Designing a minibinder for a bacterial DUF1659 domain-containing protein

The target is a DUF1659 domain-containing protein from bacteria.

Target sequence: MAVSKTPVTSSIRLSLVTGLDTQGAPILKQTNLSNVKSNALDQDLFDVANALVGLQEYSVHKIQRLDTAELIEMV

Starting binder sequence: DEEEEKFEKAGKVLIKLAKSGDFELAMIFVEYLMELVESPGARRAAERALEKLTEMAEKGGDEEDIKELEEGIEEFVEELKKEPKLR

In silico complex, binder last:
Amino acid sequence: MAVSKTPVTSSIRLSLVTGLDTQGAPILKQTNLSNVKSNALDQDLFDVANALVGLQEYSVHKIQRLDTAELIEMV
Amino acid sequence: DEEEEKFEKAGKVLIKLAKSGDFELAMIFVEYLMELVESPGARRAAERALEKLTEMAEKGGDEEDIKELEEGIEEFVEELKKEPKLR
Repeated sequence: MAVSKTPVTSSIRLSLVTGLDTQGAPILKQTNLSNVKSNALDQDLFDVANALVGLQEYSVHKIQRLDTAELIEMV
Repeated sequence: DEEEEKFEKAGKVLIKLAKSGDFELAMIFVEYLMELVESPGARRAAERALEKLTEMAEKGGDEEDIKELEEGIEEFVEELKKEPKLR
């Protein structure tokens, strides 16, 4: 018996630094691009995210790819 | 100028995605950019780009479709440069 992972969907999460709290930690705002096909290339997602970072004034904290998958028992 | 280069980069990414056949990612990107604009000209240019991308995603795009899309994206980029929110 084996289990396989079946990709379902992906998204880009862009975390931006909008300020600092009273303890000096970054205050983050997240923006997502959802419903990306699971087979989208990392380079293409990164290029999109970088273009978006360049269009706004906040510093980028993280650019993340989130992948959702289904676990299926193979018979 | 560095200030205008950011809009040109966005346009280049859109054209790259379309030429590689990734019309759905290009559409997601245009939809996101459309949320950042408020001028009617920029919105109309974005809507025209989305319509063309949707057509190409459904039917496939030939070289004429790609060229037409490139012209539409260039128009959208020019409208983005005028958008006051995107300083």

None of these binders has been made or tested, so every structure and binding effect described here is a prediction.

1. What happens when the binder's leucine 17 goes to glutamate and phenylalanine 29 to leucine? Predicted affinity falls sharply, and the starting design remains the baseline. Leu17, in the binder's first helix, rests against the target's Asp44; glutamate puts a negative charge near both Asp44 and Asp47, which probably repel it. In the second helix, Phe29 covers the target's Val48, Ala51 and Leu52, and the smaller leucine loses Val48. Either edit could be costly.

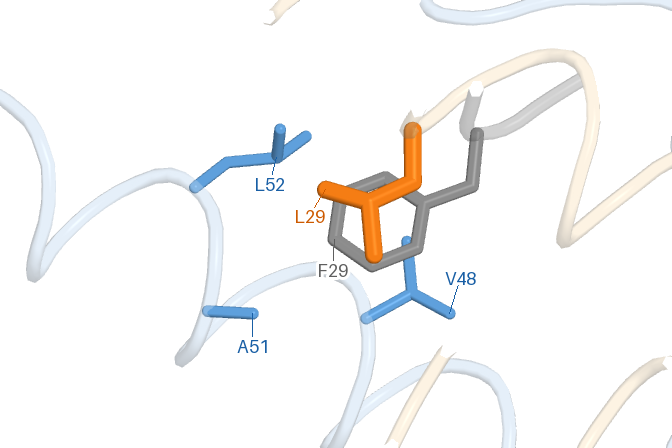
Phenylalanine 29 to leucine beside the target's Val48, Ala51 and Leu52, with the old side chain gray, the new one orange and target residues blue. Here and below, any dashes link polar atoms that lie close in one sampled model; the text follows the consensus of the predictions, so the two can differ.

2. How does the binder fare with lysine 16 to arginine and glutamate 38 to isoleucine? The prediction is essentially unchanged, so the baseline stays. Arginine keeps the positive charge and the salt bridges that lysine makes from the first helix to the target's Asp44 and Asp47. Position 38, in a binder loop, has no lasting contact with the target in either form.

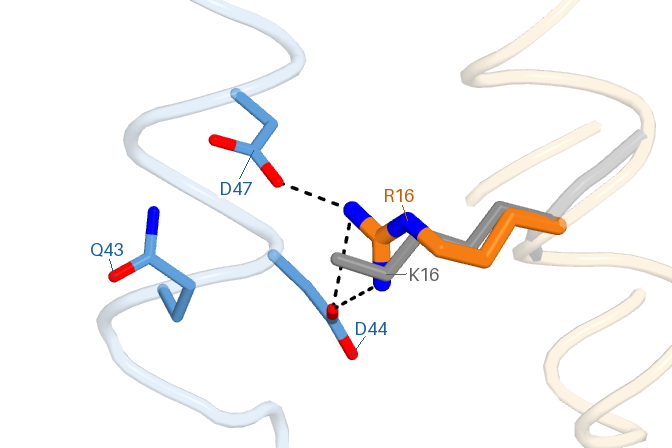
Lysine 16 to arginine, with the target's Gln43, Asp44 and Asp47.

3. What about lysine 12 to arginine with leucine 33 to valine? This design comes out ahead in the prediction and becomes the baseline, carrying both edits forward. In the binder's second helix, Leu33 only grazes the target's Leu52 and Leu55, whereas valine settles against Leu55, perhaps because a compact hydrophobic group fits better. Neither residue at position 12, in the first helix, holds a contact with the target, though an indirect contribution remains possible.

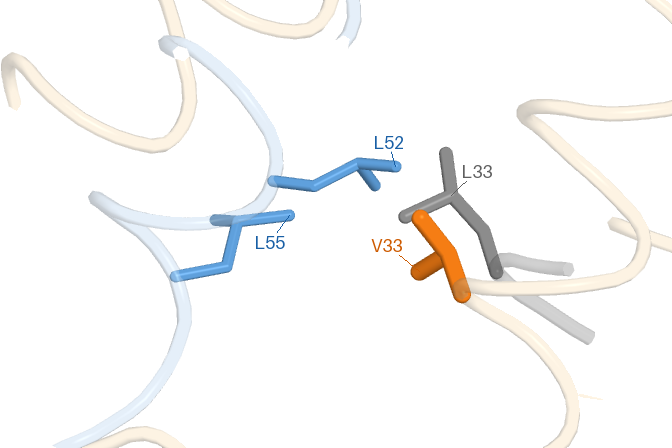
Leucine 33 to valine, with the target's Leu52 and Leu55.

4. What follows from leucine 17 to valine and isoleucine 28 to valine? Predicted affinity rises, and both edits enter the new baseline. Val17 only brushes the target's Asp44 and Val48, while Val28, in the second helix, keeps the target's Leu33 but gives up Val36. Elsewhere, binder Val13 gains the target's Ala51 and binder Leu36 gains Gln56, although other contacts fade, including that of binder Val33 with Leu55. The smaller side chains may let the helices settle differently, but their effects cannot be separated.

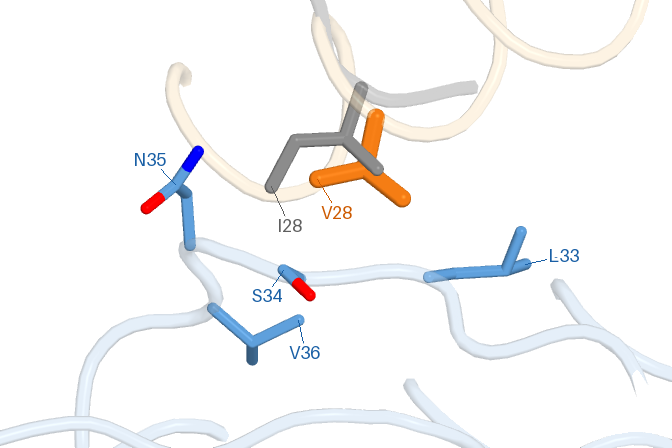
Isoleucine 28 to valine, with the target's Leu33, Ser34, Asn35 and Val36.

5. What is the effect of alanine 10 to isoleucine and leucine 25 to histidine? The pair is computed to be strongly unfavorable and is dropped. In the binder's first helix, Ile10 adds the target's Ala51 to alanine's contact with Leu55, but binder Val13 loses Ala51. In the second, His25 trades the target's Asp44 for Val36 and sets a polar ring against Leu45 and Val48. Crowding at 10 and a poor hydrophobic match at 25 are both plausible.

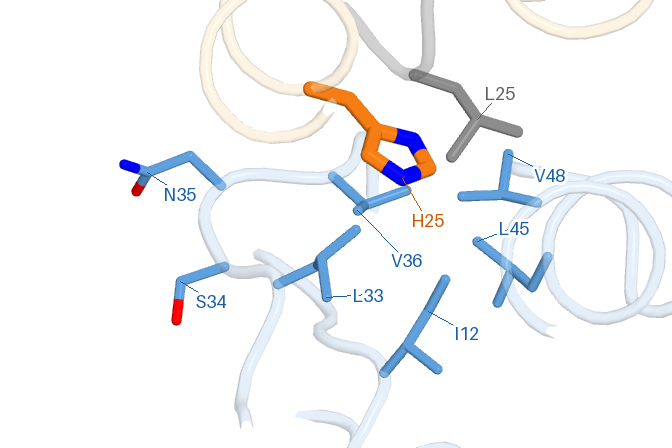
Leucine 25 to histidine, with target residues including Val36, Leu45 and Val48.

6. How do alanine 10 to leucine and lysine 16 to arginine compare with the baseline? They come out behind in the prediction and are not kept. Arg16 preserves the salt bridges to the target's Asp44 and Asp47, and Leu10 touches Leu55 as alanine does. However, binder Val13 loses the target's Ala51 and binder Leu36 loses Gln56. Since arginine seems harmless in design 2, on an earlier baseline, bulk at position 10 is the likelier cause.

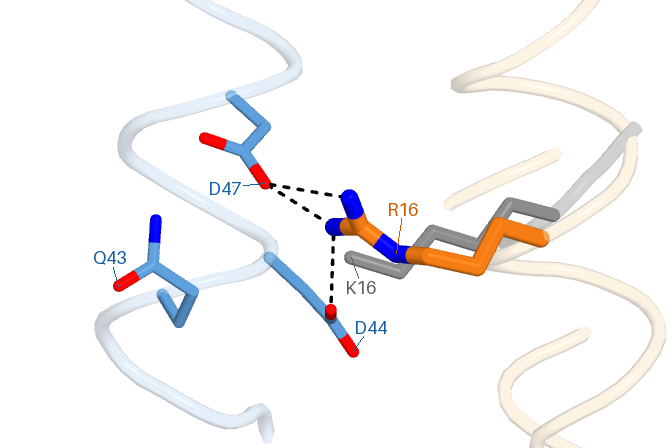
Lysine 16 to arginine, shown near the target's Gln43, Asp44 and Asp47.

7. What comes of aspartate 22 to leucine and phenylalanine 29 to isoleucine? The edits are predicted to impair binding severely, and the baseline stands. The binder cannot be placed reliably on the target, so the new contacts are unknown. Replacing Asp22, in a binder loop, removes a negative charge near the target's Asp44, which might be expected to help. Losing the ring that spans the target's Val48, Ala51 and Leu52 may outweigh that, or leucine may disturb the loop.

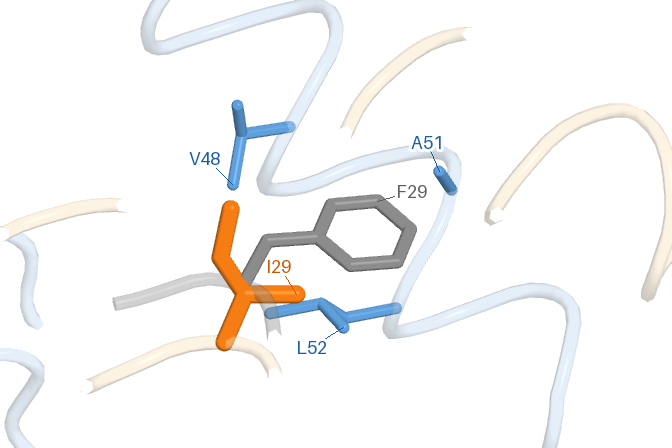
Phenylalanine 29 to isoleucine, with the target's Val48, Ala51 and Leu52.

8. What do arginine 48 to asparagine and lysine 82 to alanine do? Predicted affinity holds about level, and neither is adopted. These positions lie in the binder's third and fourth helices and have no persistent target contact before or after, which probably explains why their charges matter so little.

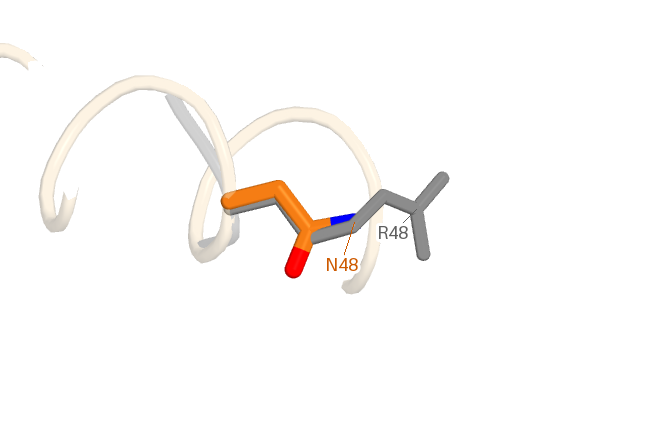
Arginine 48 to asparagine, with no target residue near enough to be drawn.

9. What happens with glutamate 24 to tyrosine and valine 33 to glutamate? The design falls far behind in the prediction and is set aside. In the binder's second helix, Tyr24 still lies against the target's Lys37 but no longer offers an opposite charge. Glu33 brings a carboxylate to the edge of the target's hydrophobic Leu55, a likely mismatch. Binder Lys16 also loses its salt bridge to the target's Asp44.

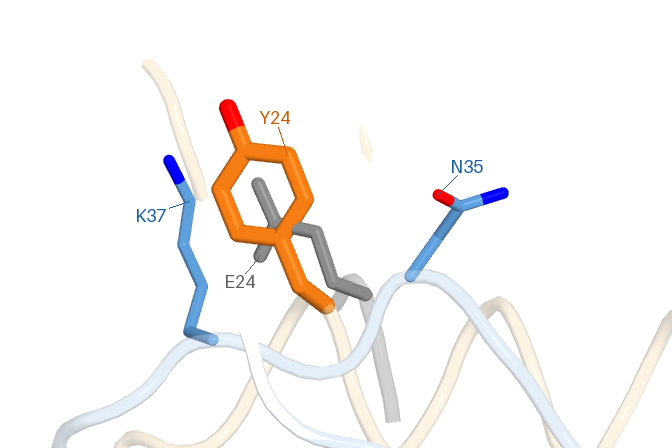
Glutamate 24 to tyrosine, with the target's Asn35 and Lys37.

10. How does the binder respond to valine 28 to tyrosine and leucine 86 to serine? Predicted affinity drops steeply, leaving the baseline in place. Tyr28 leaves the target's Leu33 for the loop from Ser34 to Val36, hydrogen bonding to the backbone of Ser34 and Asn35. Meanwhile binder Ala10 loses the target's Leu55 and binder Tyr32 loses Leu33, suggesting that the large ring shifts the binder. Ser86, in the binder's tail, also gives up leucine's faint contact with Leu55.

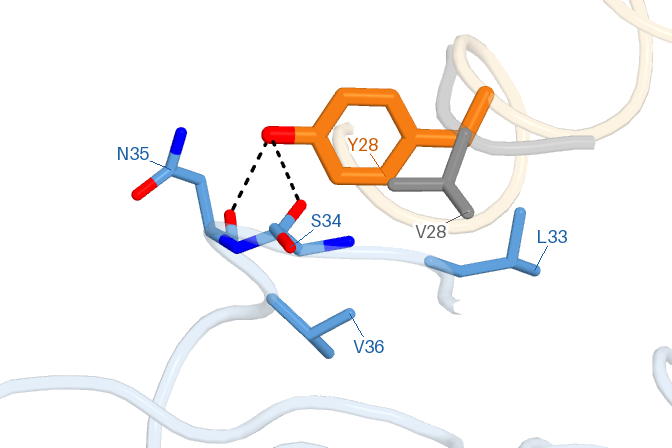
Valine 28 to tyrosine, with the target's Leu33, Ser34, Asn35 and Val36.

11. What about phenylalanine 7 to leucine and leucine 25 to methionine? Together they are computed to be highly unfavorable, and neither is retained. Leu7, in the binder's first helix, still meets the target's Leu55. Met25 keeps Asp44, Leu45 and Val48 and adds Val36, while binder Leu36 loses the target's Gln56. These contacts do not explain so large a fall; side-chain shape may matter.

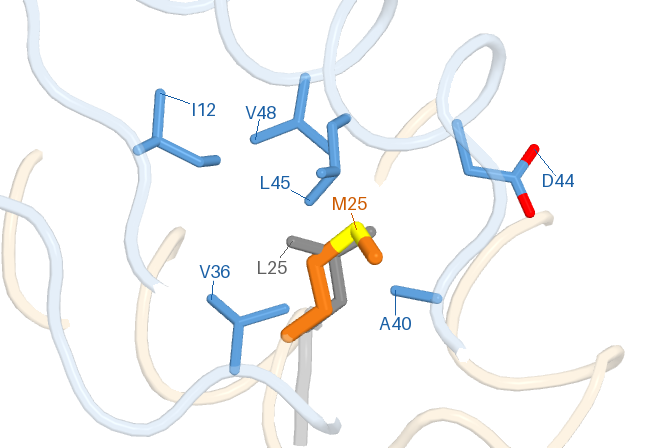
Leucine 25 to methionine, with target residues including Val36, Asp44, Leu45 and Val48.

12. What is the result of glutamate 24 to aspartate and leucine 36 to methionine? Predicted affinity falls, so the baseline is unchanged. Asp24 forms a salt bridge with the target's Lys37, which the baseline's glutamate merely touches. Met36, in the binder's second helix, reaches the target's Leu55 as well as Gln56. Both look like gains, so the contacts leave the decline unexplained.

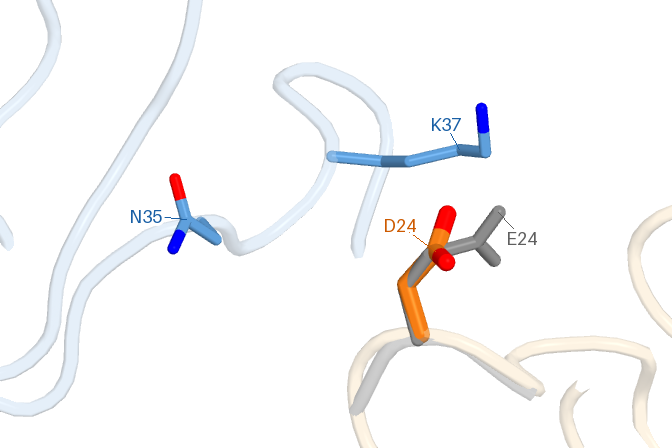
Glutamate 24 to aspartate, with the target's Asn35 and Lys37.

13. Where do valine 28 to alanine and tyrosine 32 to valine leave the binder? It is about even with the baseline in the prediction and does not replace it. Ala28 still reaches the target's Leu33. One helical turn along, Val32 keeps tyrosine's contacts with the target's Leu33 and Leu52 and adds Thr31. Small hydrophobic side chains appear sufficient beside this target strand.

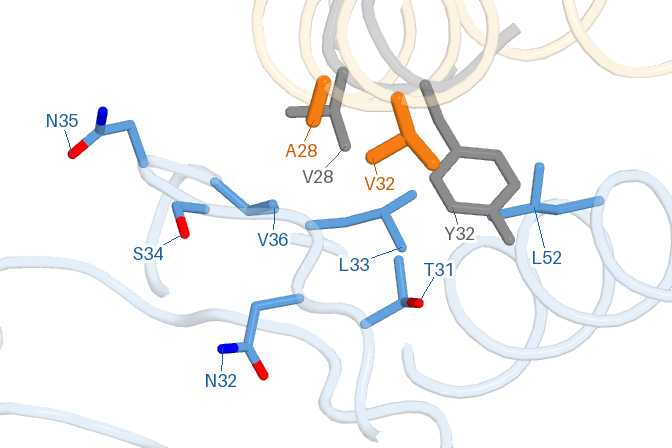
Tyrosine 32 to valine and valine 28 to alanine, with target residues including Thr31, Leu33 and Leu52.

14. What do lysine 6 to arginine and tyrosine 32 to asparagine bring? Predicted binding hardly moves, and the baseline is kept. Lys6, in the binder's first helix, leans on the target's Leu55; arginine instead meets Gly54 and hydrogen bonds to its backbone. Asn32 retains the target's Leu33 and Leu52 despite being polar, again suggesting that this position does not need a ring.

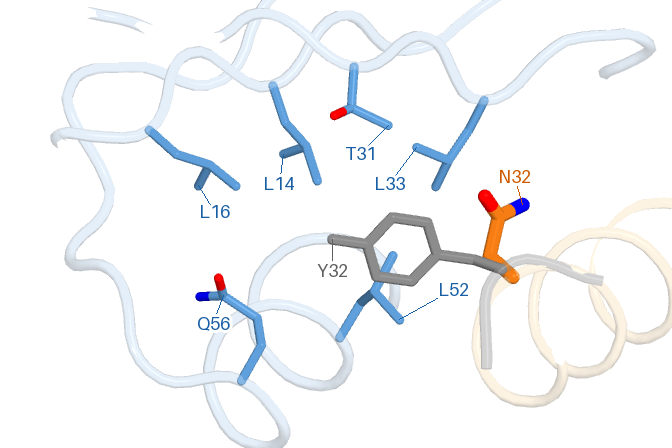
Tyrosine 32 to asparagine, with target residues including Thr31, Leu33 and Leu52.

15. How do phenylalanine 7 to methionine and tyrosine 32 to tryptophan perform? They are predicted to impair binding and are discarded. Met7 only skims the target's Leu55, which phenylalanine contacts fully, while Trp32 meets the same Leu33 and Leu52 as tyrosine. The weakened contact at 7 is a plausible cause, though tryptophan's bulk may contribute.

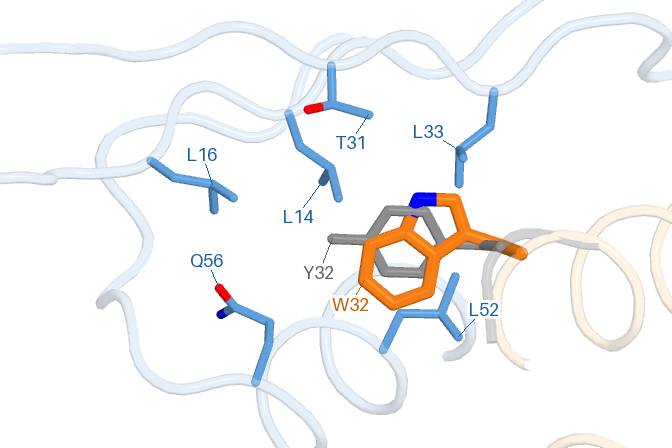
Tyrosine 32 to tryptophan, with target residues including Thr31, Leu33 and Leu52.

16. What happens with glutamate 24 to histidine and phenylalanine 29 to tryptophan? The design comes out far behind in the prediction, and the baseline holds. His24 stays against the target's Lys37 without a negative charge. Trp29 keeps the target's Val48 and Leu52 but exchanges Ala51 for Leu55, and binder Lys16 loses its salt bridge to Asp44. Alongside designs 1 and 7, this suggests a site fitted to phenylalanine, although none changes position 29 alone.

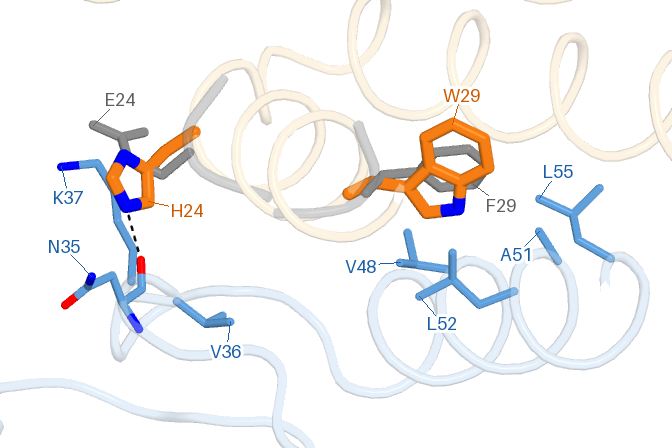
Phenylalanine 29 to tryptophan and glutamate 24 to histidine, with target residues including Lys37, Val48, Ala51, Leu52 and Leu55.

17. What about glutamate 24 to aspartate with valine 28 to isoleucine? This combination is computed to be unfavorable and is not carried forward. Asp24 again forms a salt bridge with the target's Lys37, and Ile28 regains Val36 while keeping Leu33. These additions do not account for the result. Aspartate, shared with design 12, is less suited to a helix than glutamate, which may be a cost.

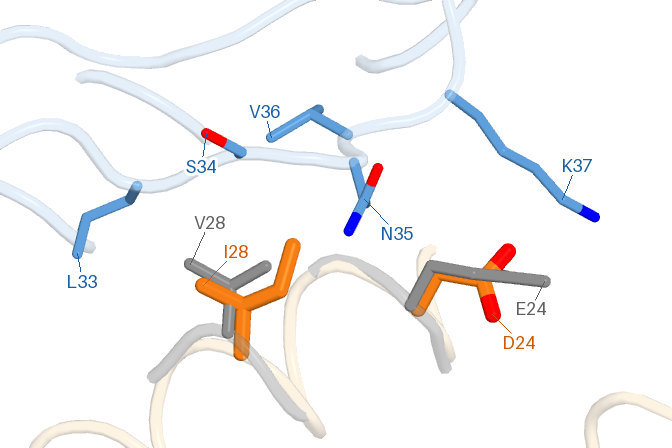
Valine 28 to isoleucine and glutamate 24 to aspartate, with the target's Leu33, Val36 and Lys37 among the residues drawn.

18. What follows from phenylalanine 7 to tryptophan and valine 28 to tryptophan? Predicted affinity falls a long way, and both edits are rejected. Trp7 maintains contact with the target's Leu55. Trp28 extends beyond the target's Leu33 to Val36 and Leu52 and hydrogen bonds to the Ser34 backbone. As with tyrosine at 28, new contacts accompany a poorer prediction, perhaps because a large ring strains the fit.

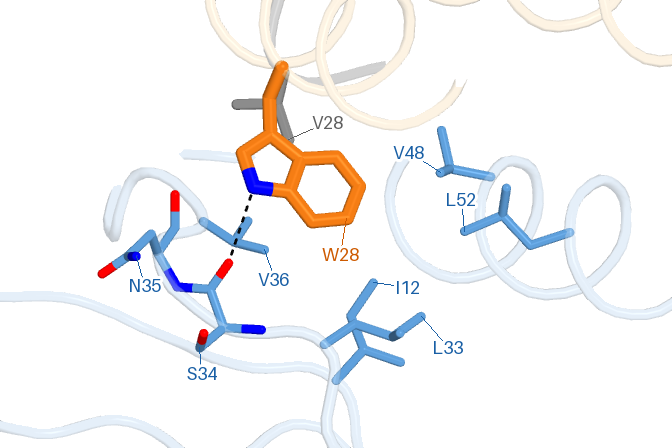
Valine 28 to tryptophan, with the old binder overlaid on the new pose and target residues including Leu33, Ser34, Val36 and Leu52.

The best binder overall is design 4, which comes out far ahead of the start in the prediction and has a confidently modelled interface. It carries lysine 12 to arginine, leucine 17 to valine, isoleucine 28 to valine and leucine 33 to valine.

Final binder sequence: DEEEEKFEKAGRVLIKVAKSGDFELAMVFVEYVMELVESPGARRAAERALEKLTEMAEKGGDEEDIKELEEGIEEFVEELKKEPKLR

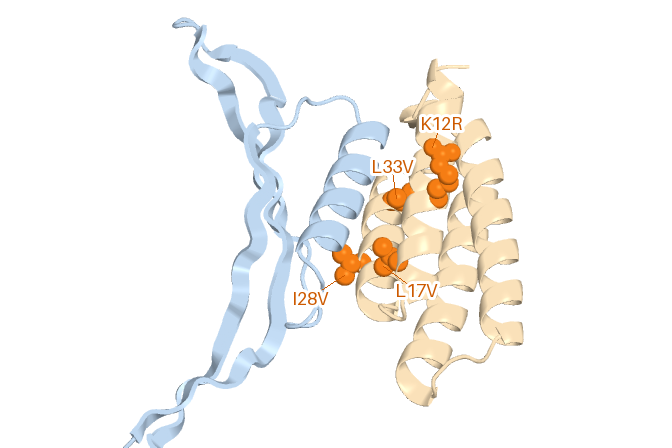
The final complex, with the target pale blue, the binder pale orange and the side chains that differ from the start as orange spheres.

What does this target want from a binder? The predictions favor a close hydrophobic fit along the target helix from Asp44 to Leu55, though the paired edits make each positional preference an inference. Binder Phe29 covers the target's Val48, Ala51 and Leu52, Leu25 meets Leu45 and Val48, and Val13 lies over Asp47, Val48 and Ala51. Binder Phe7 and a small Ala10 sit against Leu55, with Leu36 beside Gln56. Around this core, the predictions favor lysine or arginine at binder position 16 for the target's Asp44 and Asp47, and glutamate at 24 beside Lys37. Valine suits binder positions 17 and 33, and valine or alanine suits 28, against the target's Leu33. Position 32 appears to accept tyrosine, valine or asparagine.

The predictions argue against negative charge at binder positions 17 and 33, bulk at 10, large rings at 28, and the replacements tried for Phe7, Glu24, Leu25 and Phe29. Extra hydrogen bonds or salt bridges do not by themselves raise predicted affinity here, and both steps forward include trimming a hydrophobic side chain to valine.